Tuning a nanobody against 7,8-dihydroneopterin aldolase

The surface covered by this nanobody (VHH) was mainly a pair of helices and the loop after the first of them, on 7,8-dihydroneopterin aldolase from Chloroflexota. Every structure and effect described here came from computer prediction, and none was measured.

Target sequence, possibly one domain of the protein: MNKYDQIFIEDLKCYAKIGIFDWERETKQPLIINITLDIKKFDYISDDINDTVNYKSLSHKINELIEDSEYQLIETLGVEIAKLCLKEKKVINASIKIDKPGALKLSKNVGVIISRSKNEN

Starting nanobody: QVQLVESGGGLVQAGGSLRLSCAASRRTSDIKGMAWFRQAPGKEREFVAKIHLKLGLTTYGDSVKGRFTISRDKGKNTVYLQMDSLKPEDTAVYYCAAAKSISPVRYVSSYVYWGQGTQVTVSS

In silico complex, binder last:
């Protein structure tokens, strides 16, 4: 039996200035972000947004982070997104998958999966 | 034009604490991040900490992680650096800096506004 319930955000499409080359720093590139959040099990009897994670608010914060930043590595972006997720009171673990579609000629996709837990820092 | 003003520096014994403050002369929404750097005599300017002003995300230099805490006043362009467990090697002029975008690297060139600095001296 799973110890946690999960909230997910699937295929969040963002446009980011990311990479080390001059053209990467001047032109936004598509990224696809998949997020899975482990949250503590709860009964939700009160039907109250404060008992869970507001995923609409969280996805807006993620987009704001991307718009405000120019990371070189998708690994760095993934770590920062995980930090955002873990600031949510209910989140115990966060798994962030970032895809950079079309980045490799001989591959369908390339990306990173960053997993972080509350209290690992 | 934005001016950054640091305060809170001084002399403190090793193991002690200090809190630095930095305020912008005017509020502006185009500042996305603020940071602290330090420079000891004869050394290059070293990154200490940065914070995303709206989202509160923080990053620390390796030499200060676990001992220093950067924070901000929500809705203002004001940041603080709480420095605990101070060591003689923390002795430096501490500079506040502000950026229009959050850079992944800790380059001084990413910061467009700088304060004049405040001296922190940690005696053994």
């Amino acid at each position: 039996m799973n110890k946690y319930d999960q909230i997910f955000i699937e295929d969040l499409k963002c446009y980011a200035k990311i990479g080390i080359f001059d053209w990467e720093r001047e032109t936004k590139q598509p990224l696809i972000i998949n997020i899975t959040l482990d949250i503590k099990k709860f009964d939700y009897i009160s039907d109250d947004i404060n008992d869970t994670v507001n995923y609409k608010s969280l996805s807006h914060k993620i987009n704001e982070l991307i718009e405000d930043s120019e990371y070189q590595l998708i690994e760095t972006l993934g770590v920062e997104i995980a930090k955002l997720c873990l600031k949510e009171k209910k989140v115990i673990n966060a798994s962030i998958k970032i895809d950079k579609p079309g980045a490799l000629k001989l591959s369908k996709n390339v990306g990173v999966i960053i997993s972080r837990s509350k209290n690992e820092n | 034009q934005v001016q950054l003003v640091e305060s809170g520096g001084g002399l403190v014994q090793a193991g002690g604490s200090l809190r630095l403050s930095c305020a912008a002369s005017r509020r502006t929404s185009d500042i996305k991040g603020m940071a602290w750097f330090r420079q000891a005599p004869g050394k290059e300017r070293e990154f200490v900490a940065k914070i995303h002003l709206k989202l509160g995300l923080t990053t620390y230099g390796d030499s200060v992680k676990g001992r220093f805490t950067i924070s901000r006043d929500k809705g203002k362009n004001t940041v603080y650096l709480q420095m605990d467990s101070l060591k003689p090697e923390d002795t430096a002029v501490y500079y506040c800096a502000a950026a229009k975008s959050i850079s992944p690297v800790r380059y001084v060139s990413s910061y467009v506004y700088w304060g004049q600095g405040t001296q922190v001296t940690v005696s053994s």

Numbering runs sequentially along each chain, with no antibody scheme. The target offered a hydrophobic patch at L65 and L84, bordered by K61 and K83, and an acidic stretch through E64, D68 and E70. The nanobody's CDR2 covered the patch, its CDR3 ran along the loop from S69 to Q72, and its CDR1 reached D68 through K32. At each step, a script made swaps in the best design so far, which was also the basis for comparison.

Step 1 swapped K to R at position 54 in CDR2 and S to G at position 103 in CDR3, and computed binding went up. R54 kept the lysine's packing and salt bridge with target E64. Serine had grazed target E70, while glycine grazed both E70 and Y71, and binder P104 stopped packing on Y71. Arginine's broader charged group or glycine's backbone freedom may have helped. Both swaps were carried forward.

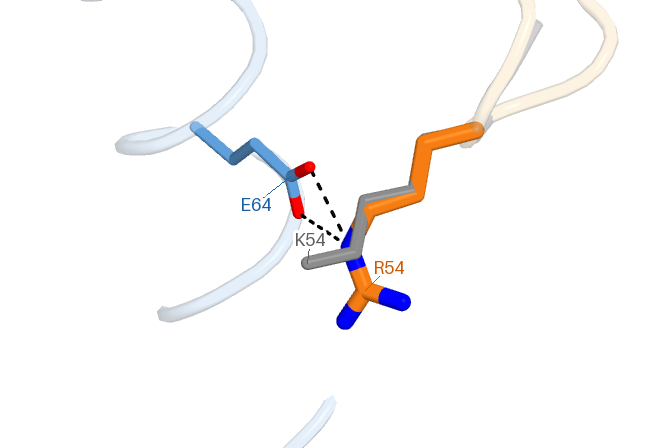
K to R at position 54 beside target E64, with the old side chain gray, the new one orange and target residues blue. The close-ups each come from a single predicted structure, whose polar contacts are dashed; the description keeps to bonds found in a majority of the models.

Step 2 paired H to Y at position 52 in CDR2 with I to R at position 102 in CDR3, and was predicted to bind far worse. Y52 packed on and hydrogen-bonded to target D68, as histidine had. R102 kept the backbone hydrogen bonds to target D68 and E70, adding packing on S69 and Y71, a hydrogen bond to Y71 and a salt bridge with E80. Binder L57 lost target L65. These mostly favorable-looking changes did not explain the drop, and the pair was discarded.

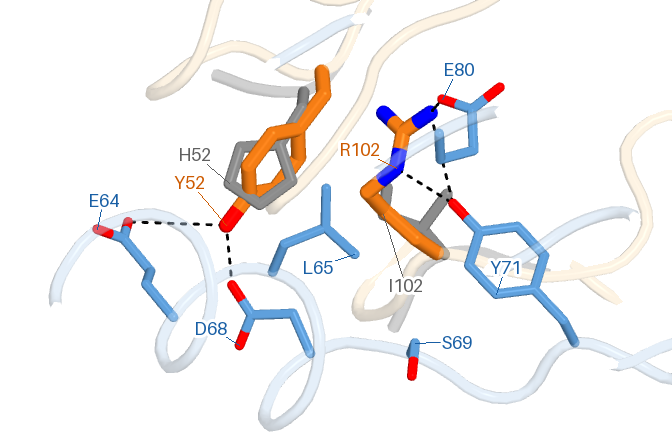
I to R at position 102 and H to Y at position 52, near target D68, Y71 and E80.

Step 3 tried L to F at position 55 in CDR2 and G to D at position 103. Computed binding fell sharply. Leucine had rested on target K61, E64 and L65, but the variant could not be placed reliably. A rigid ring may have fitted that spot poorly, or aspartate may have been repelled by target E70. Neither swap stayed.

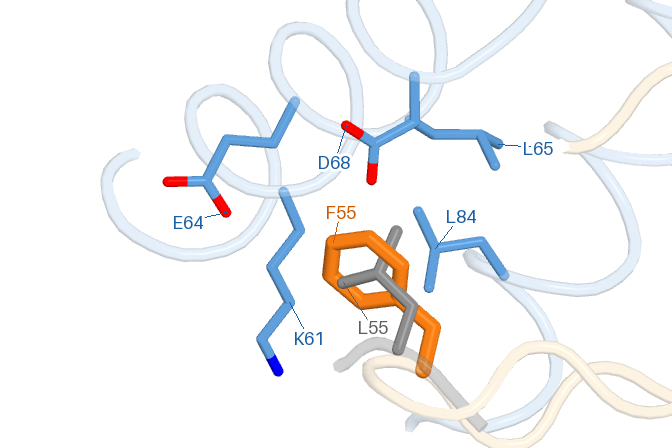
L to F at position 55, with target K61, E64, L65 and L84.

Step 4, K to N at position 32 and G to Y at position 103, was expected to reduce affinity greatly and was dropped. Its binding position was also uncertain. Asparagine could not supply the charge behind lysine's salt bridge with target D68, and tyrosine may have crowded target E70 and Y71.

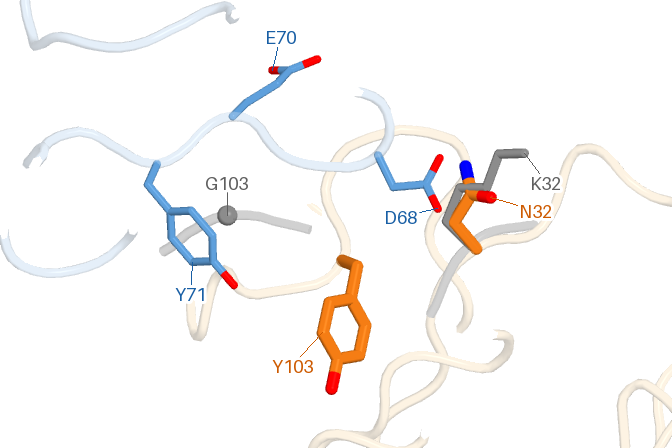
G to Y at position 103 and K to N at position 32, laid onto the earlier pose near target D68, E70 and Y71.

Step 5 made L to V at position 57 in CDR2 and Y to M at position 107 in CDR3, and the design was predicted to bind better. Valine gave up leucine's contact with target L65 but still packed on K83 and L84. Tyrosine had brushed target Q72, and methionine brushed R25 as well. Binder K50 also gained a hydrogen bond to target Y71. Less bulky side chains may have let the loops settle differently. This became the best design so far.

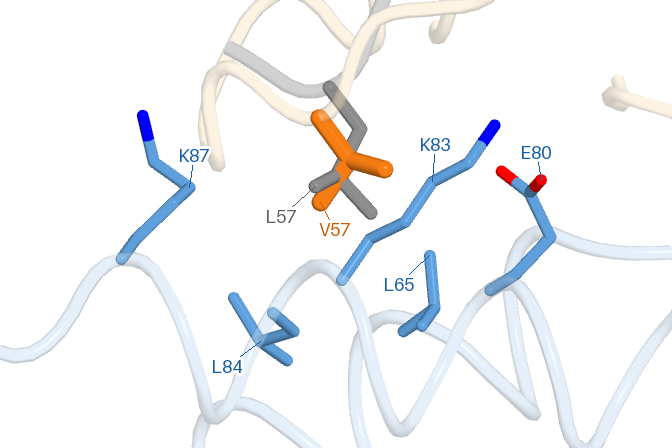
L to V at position 57, with target L65, K83 and L84.

Step 6 combined S to Y at position 101 in CDR3 with I to R at position 102. By the model, it was far less likely to bind. Serine had packed on and hydrogen-bonded to target E70, next to the backbone pairing at position 102. No dependable complex emerged, perhaps because two large side chains disturbed that close approach, and both were discarded.

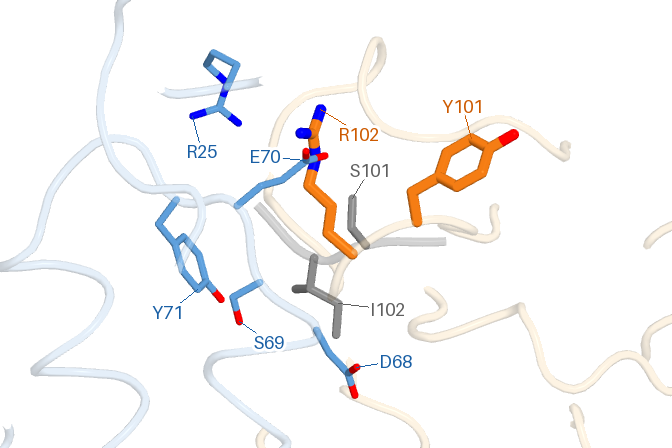
I to R at position 102 and S to Y at position 101, laid onto the earlier pose near target D68, E70 and Y71.

Step 7 swapped L to M at position 55 and I to T at position 102, and computed binding went far down. Again the binder had no reliable placement. Flexible methionine may have filled leucine's place among target K61, E64, L65 and L84 less well, while threonine made the residue pairing with D68 and E70 smaller and more polar. Neither was kept.

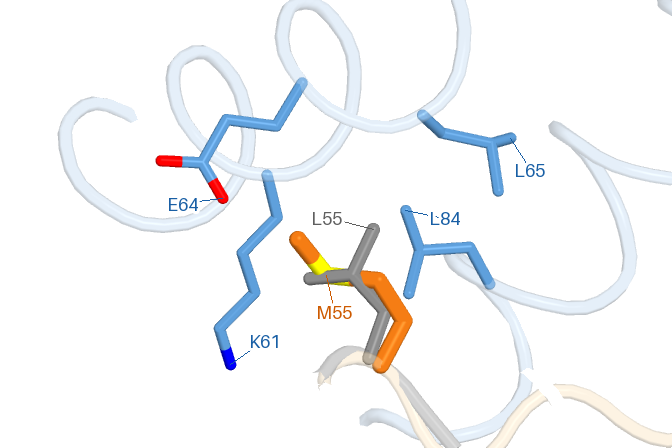
L to M at position 55, among target K61, E64, L65 and L84.

Step 8, S to T at position 101 and G to N at position 103, was predicted to bind worse. Threonine still packed on target E70 but lacked serine's hydrogen bond, and asparagine added only a faint touch on target R25. Binder I102 gained packing on target S69 and Y71, while binder K50 lost its bond to Y71. The missing hydrogen bonds may have outweighed the extra packing. The pair was dropped.

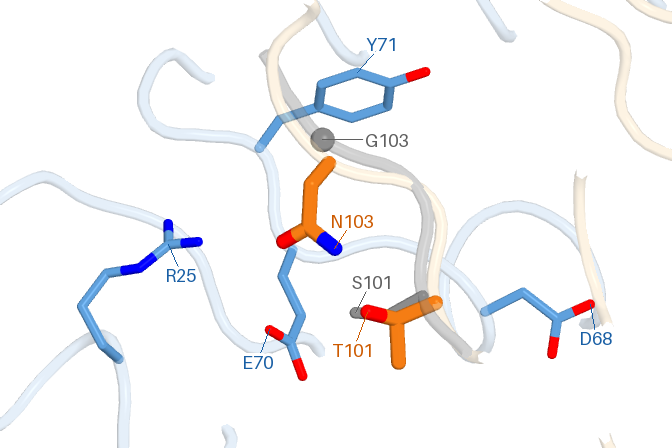
S to T at position 101 and G to N at position 103, near target R25, E70 and Y71.

Step 9 introduced I to L at position 102 and S to R at position 110 in CDR3, which together were expected to enhance affinity. Leucine preserved the backbone bonds to target D68 and E70. Arginine replaced serine's hydrogen bond to E70 with a salt bridge, despite lying near the target's positive R25. That charge pairing was a plausible source of the gain, though it was not tested alone. Both swaps were carried forward.

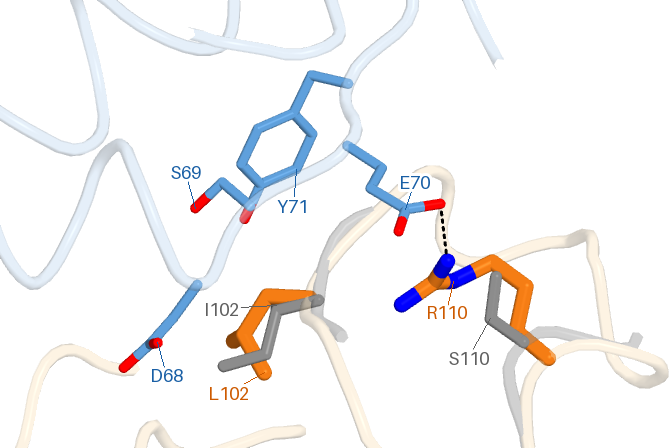
I to L at position 102 and S to R at position 110, with target D68, S69, E70 and Y71.

Step 10 tried L to F at position 102 and R to E at position 110, and computed binding dropped steeply. Phenylalanine reached target L65 and kept the backbone bond to D68, but lost the one to E70. Glutamate put a negative charge beside E70, where the salt bridge had been. Binder P104 lost target Q72, though binder K32 gained a salt bridge with D68. Both swaps seemed to weaken the hold on E70, and neither stayed.

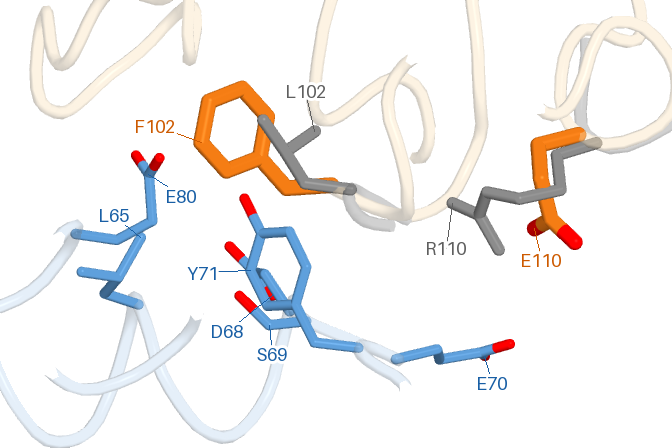
L to F at position 102 and R to E at position 110, with target L65, D68 and E70.

Step 11 made T to S at position 28 and M to V at position 34, both in CDR1, and computed binding was about the same. Neither position touched the target consistently, before or after. Binder K32 gained a salt bridge with target D68 without evident benefit. The best design so far was unchanged.

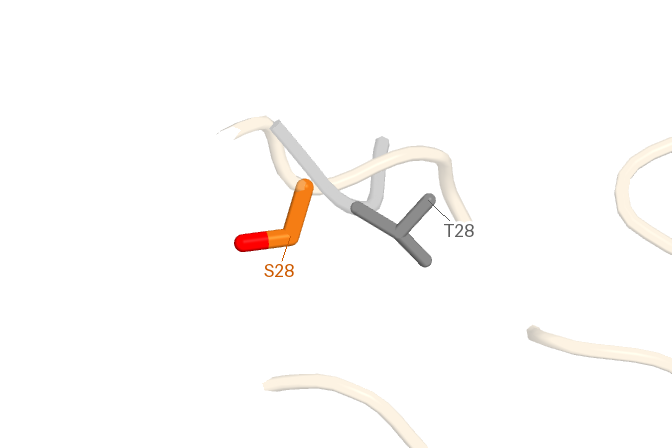
T to S at position 28, with no target residue close enough to draw.

Step 12, L to F at position 55 and V to N at position 57, was predicted to bind much worse and was discarded. The model could not settle on a pose. Both old residues had packed on target L84, so a bulky ring and a polar amide may have spoiled the cover over the hydrophobic patch.

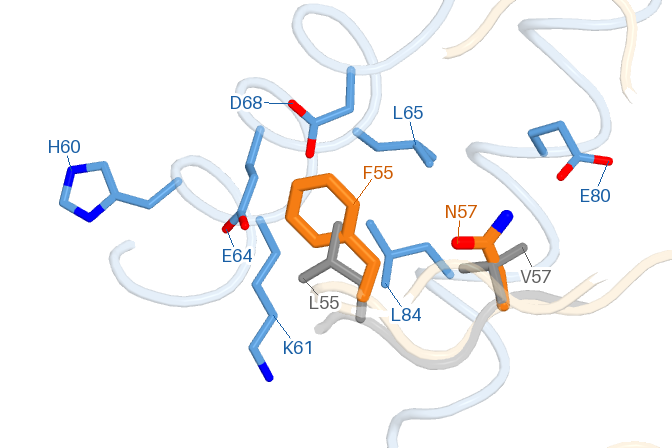
L to F at position 55 and V to N at position 57, laid onto the earlier pose near target K61, L65 and L84.

Step 13 swapped G to S at position 103 and P to T at position 104, and was expected to reduce affinity substantially. Serine grazed target E70 and Y71 as glycine had, threonine packed on Q72 as proline had, and binder K32 gained a salt bridge with D68. The contacts gave no explanation, though the glycine and proline may have been shaping the loop. Both swaps were dropped.

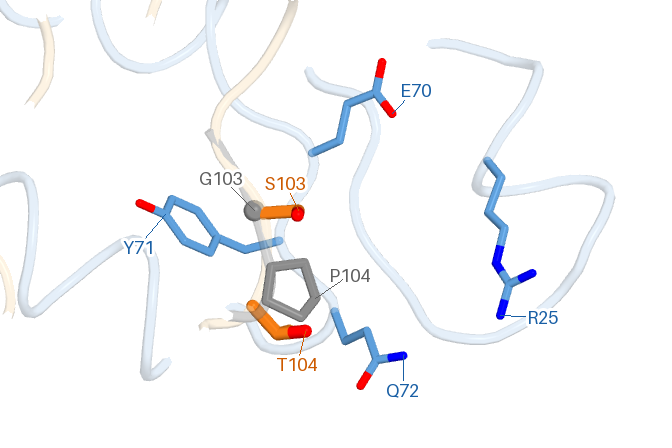
P to T at position 104 and G to S at position 103, near target E70, Y71 and Q72.

Step 14 paired R to W at position 54 with L to F at position 55. The model judged it far less likely to bind and gave no trustworthy placement. Tryptophan could not make arginine's salt bridge with target E64, and adjacent rings may have crowded the helix where leucine had packed. Neither was kept.

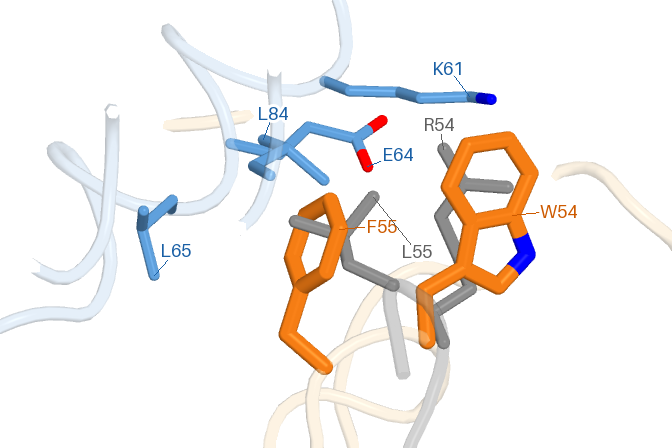
L to F at position 55 and R to W at position 54, with target K61, E64, L65 and L84.

Step 15 made three swaps, L to I at position 55, S to A at position 101 and P to V at position 104, and computed binding fell heavily. Isoleucine held target L65 and L84 but lost K61 and E64, perhaps because it branches closer to the backbone. Alanine and valine kept the packing on target E70 and Q72, respectively. Binder K50 lost its bond to target Y71, while binder K32 gained a salt bridge with D68 and binder L102 packed on S69. All three swaps were discarded.

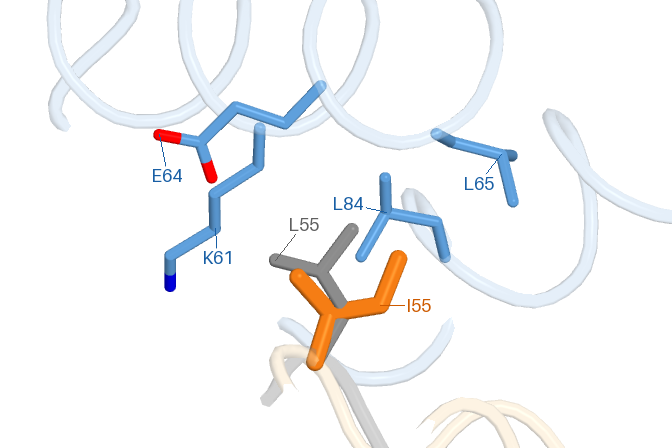
L to I at position 55, among target K61, E64, L65 and L84.

Step 16 combined T to S at position 28 with R to Y at position 106 and V to L at position 108, the latter two in CDR3. It was predicted to bind better. None of these positions had a lasting target contact before or after, so any effect was presumably indirect, perhaps through loop shape. All three were carried forward.

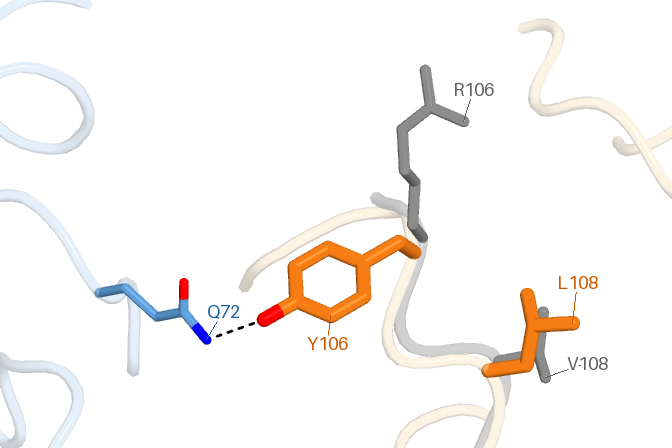
R to Y at position 106 and V to L at position 108, with target Q72.

Step 17 tried L to V at position 55, L to M at position 102 and Y to L at position 106, and computed binding went down. The shorter valine kept target K61, L65 and L84 but lost E64. Methionine matched leucine's backbone bonds and packing on target Y71, and position 106 remained out of steady contact. Binder R54 gained salt bridges with target E67 and D68, but binder T59 lost its hydrogen bond to E80. CDR2 may have shifted unfavorably, and the swaps were dropped.

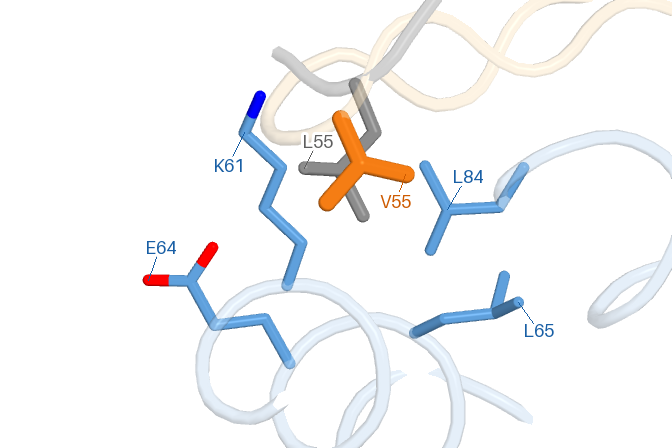
L to V at position 55, among target K61, E64, L65 and L84.

Step 18, D to S at position 30 and M to V at position 34, left computed binding essentially unchanged. Neither CDR1 position engaged the target steadily with either residue, and binder H52's loss of packing on target D68 had no clear cost. The swaps were not adopted.

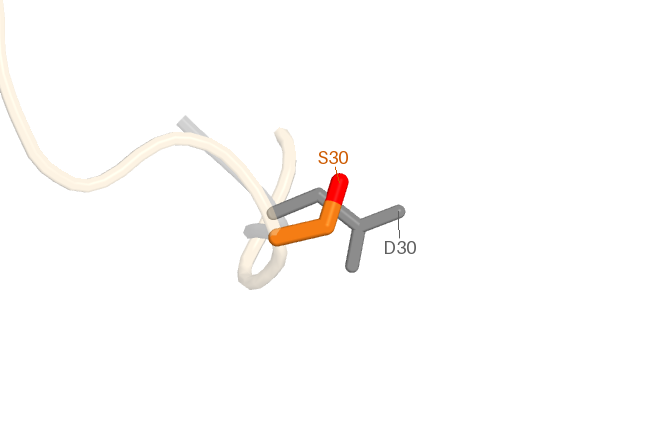
D to S at position 30, with no target residue close enough to draw.

The best design overall came from step 16. It had a confidently modelled interface and was predicted to bind far better than the start. Its changed residues were S28, R54, V57, L102, G103, Y106, M107, L108 and R110.

Final nanobody: QVQLVESGGGLVQAGGSLRLSCAASRRSSDIKGMAWFRQAPGKEREFVAKIHLRLGVTTYGDSVKGRFTISRDKGKNTVYLQMDSLKPEDTAVYYCAAAKSLGPVYMLSRYVYWGQGTQVTVSS

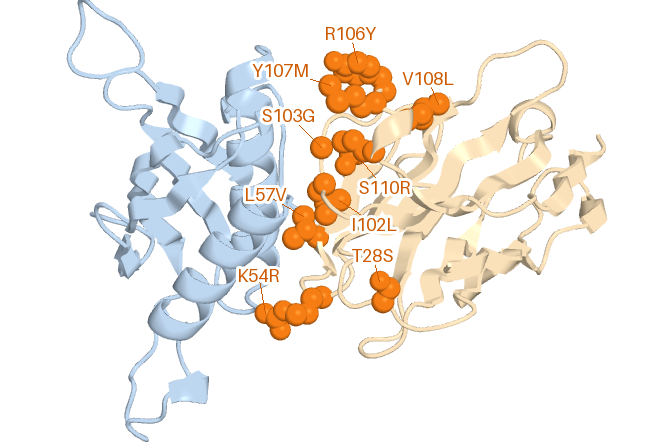
The final complex, target pale blue and binder pale orange, with side chains that differ from the start as orange spheres.

Because swaps always came in groups, the lessons for single positions remain inferences. Over the target's helices, the predictions favored medium-sized aliphatic side chains: binder L55 against K61, E64, L65 and L84, and binder V57 against K83 and L84. Every variant that replaced L55 was predicted to bind worse, even with isoleucine or valine. Around that patch they favored a positive residue at binder position 54 for target E64. Binder K32 and H52 lay against target D68, binder K50 hydrogen-bonded to Y71, and binder T58 and T59 bonded to K83, with T59 also reaching E80.

Along the target's loop, the predictions favored an aliphatic residue such as leucine at binder position 102, with its backbone paired to D68 and E70. They also favored a small hydrogen-bonding serine at 101, glycine and proline at 103 and 104, and methionine at 107 against target R25. Arginine at 110 suited target E70, although the final model showed packing there rather than a salt bridge. The predictions argued against aromatic rings at binder positions 55 and 101 to 103, arginine at 102, a polar residue at 57, and acidic side chains near target E70.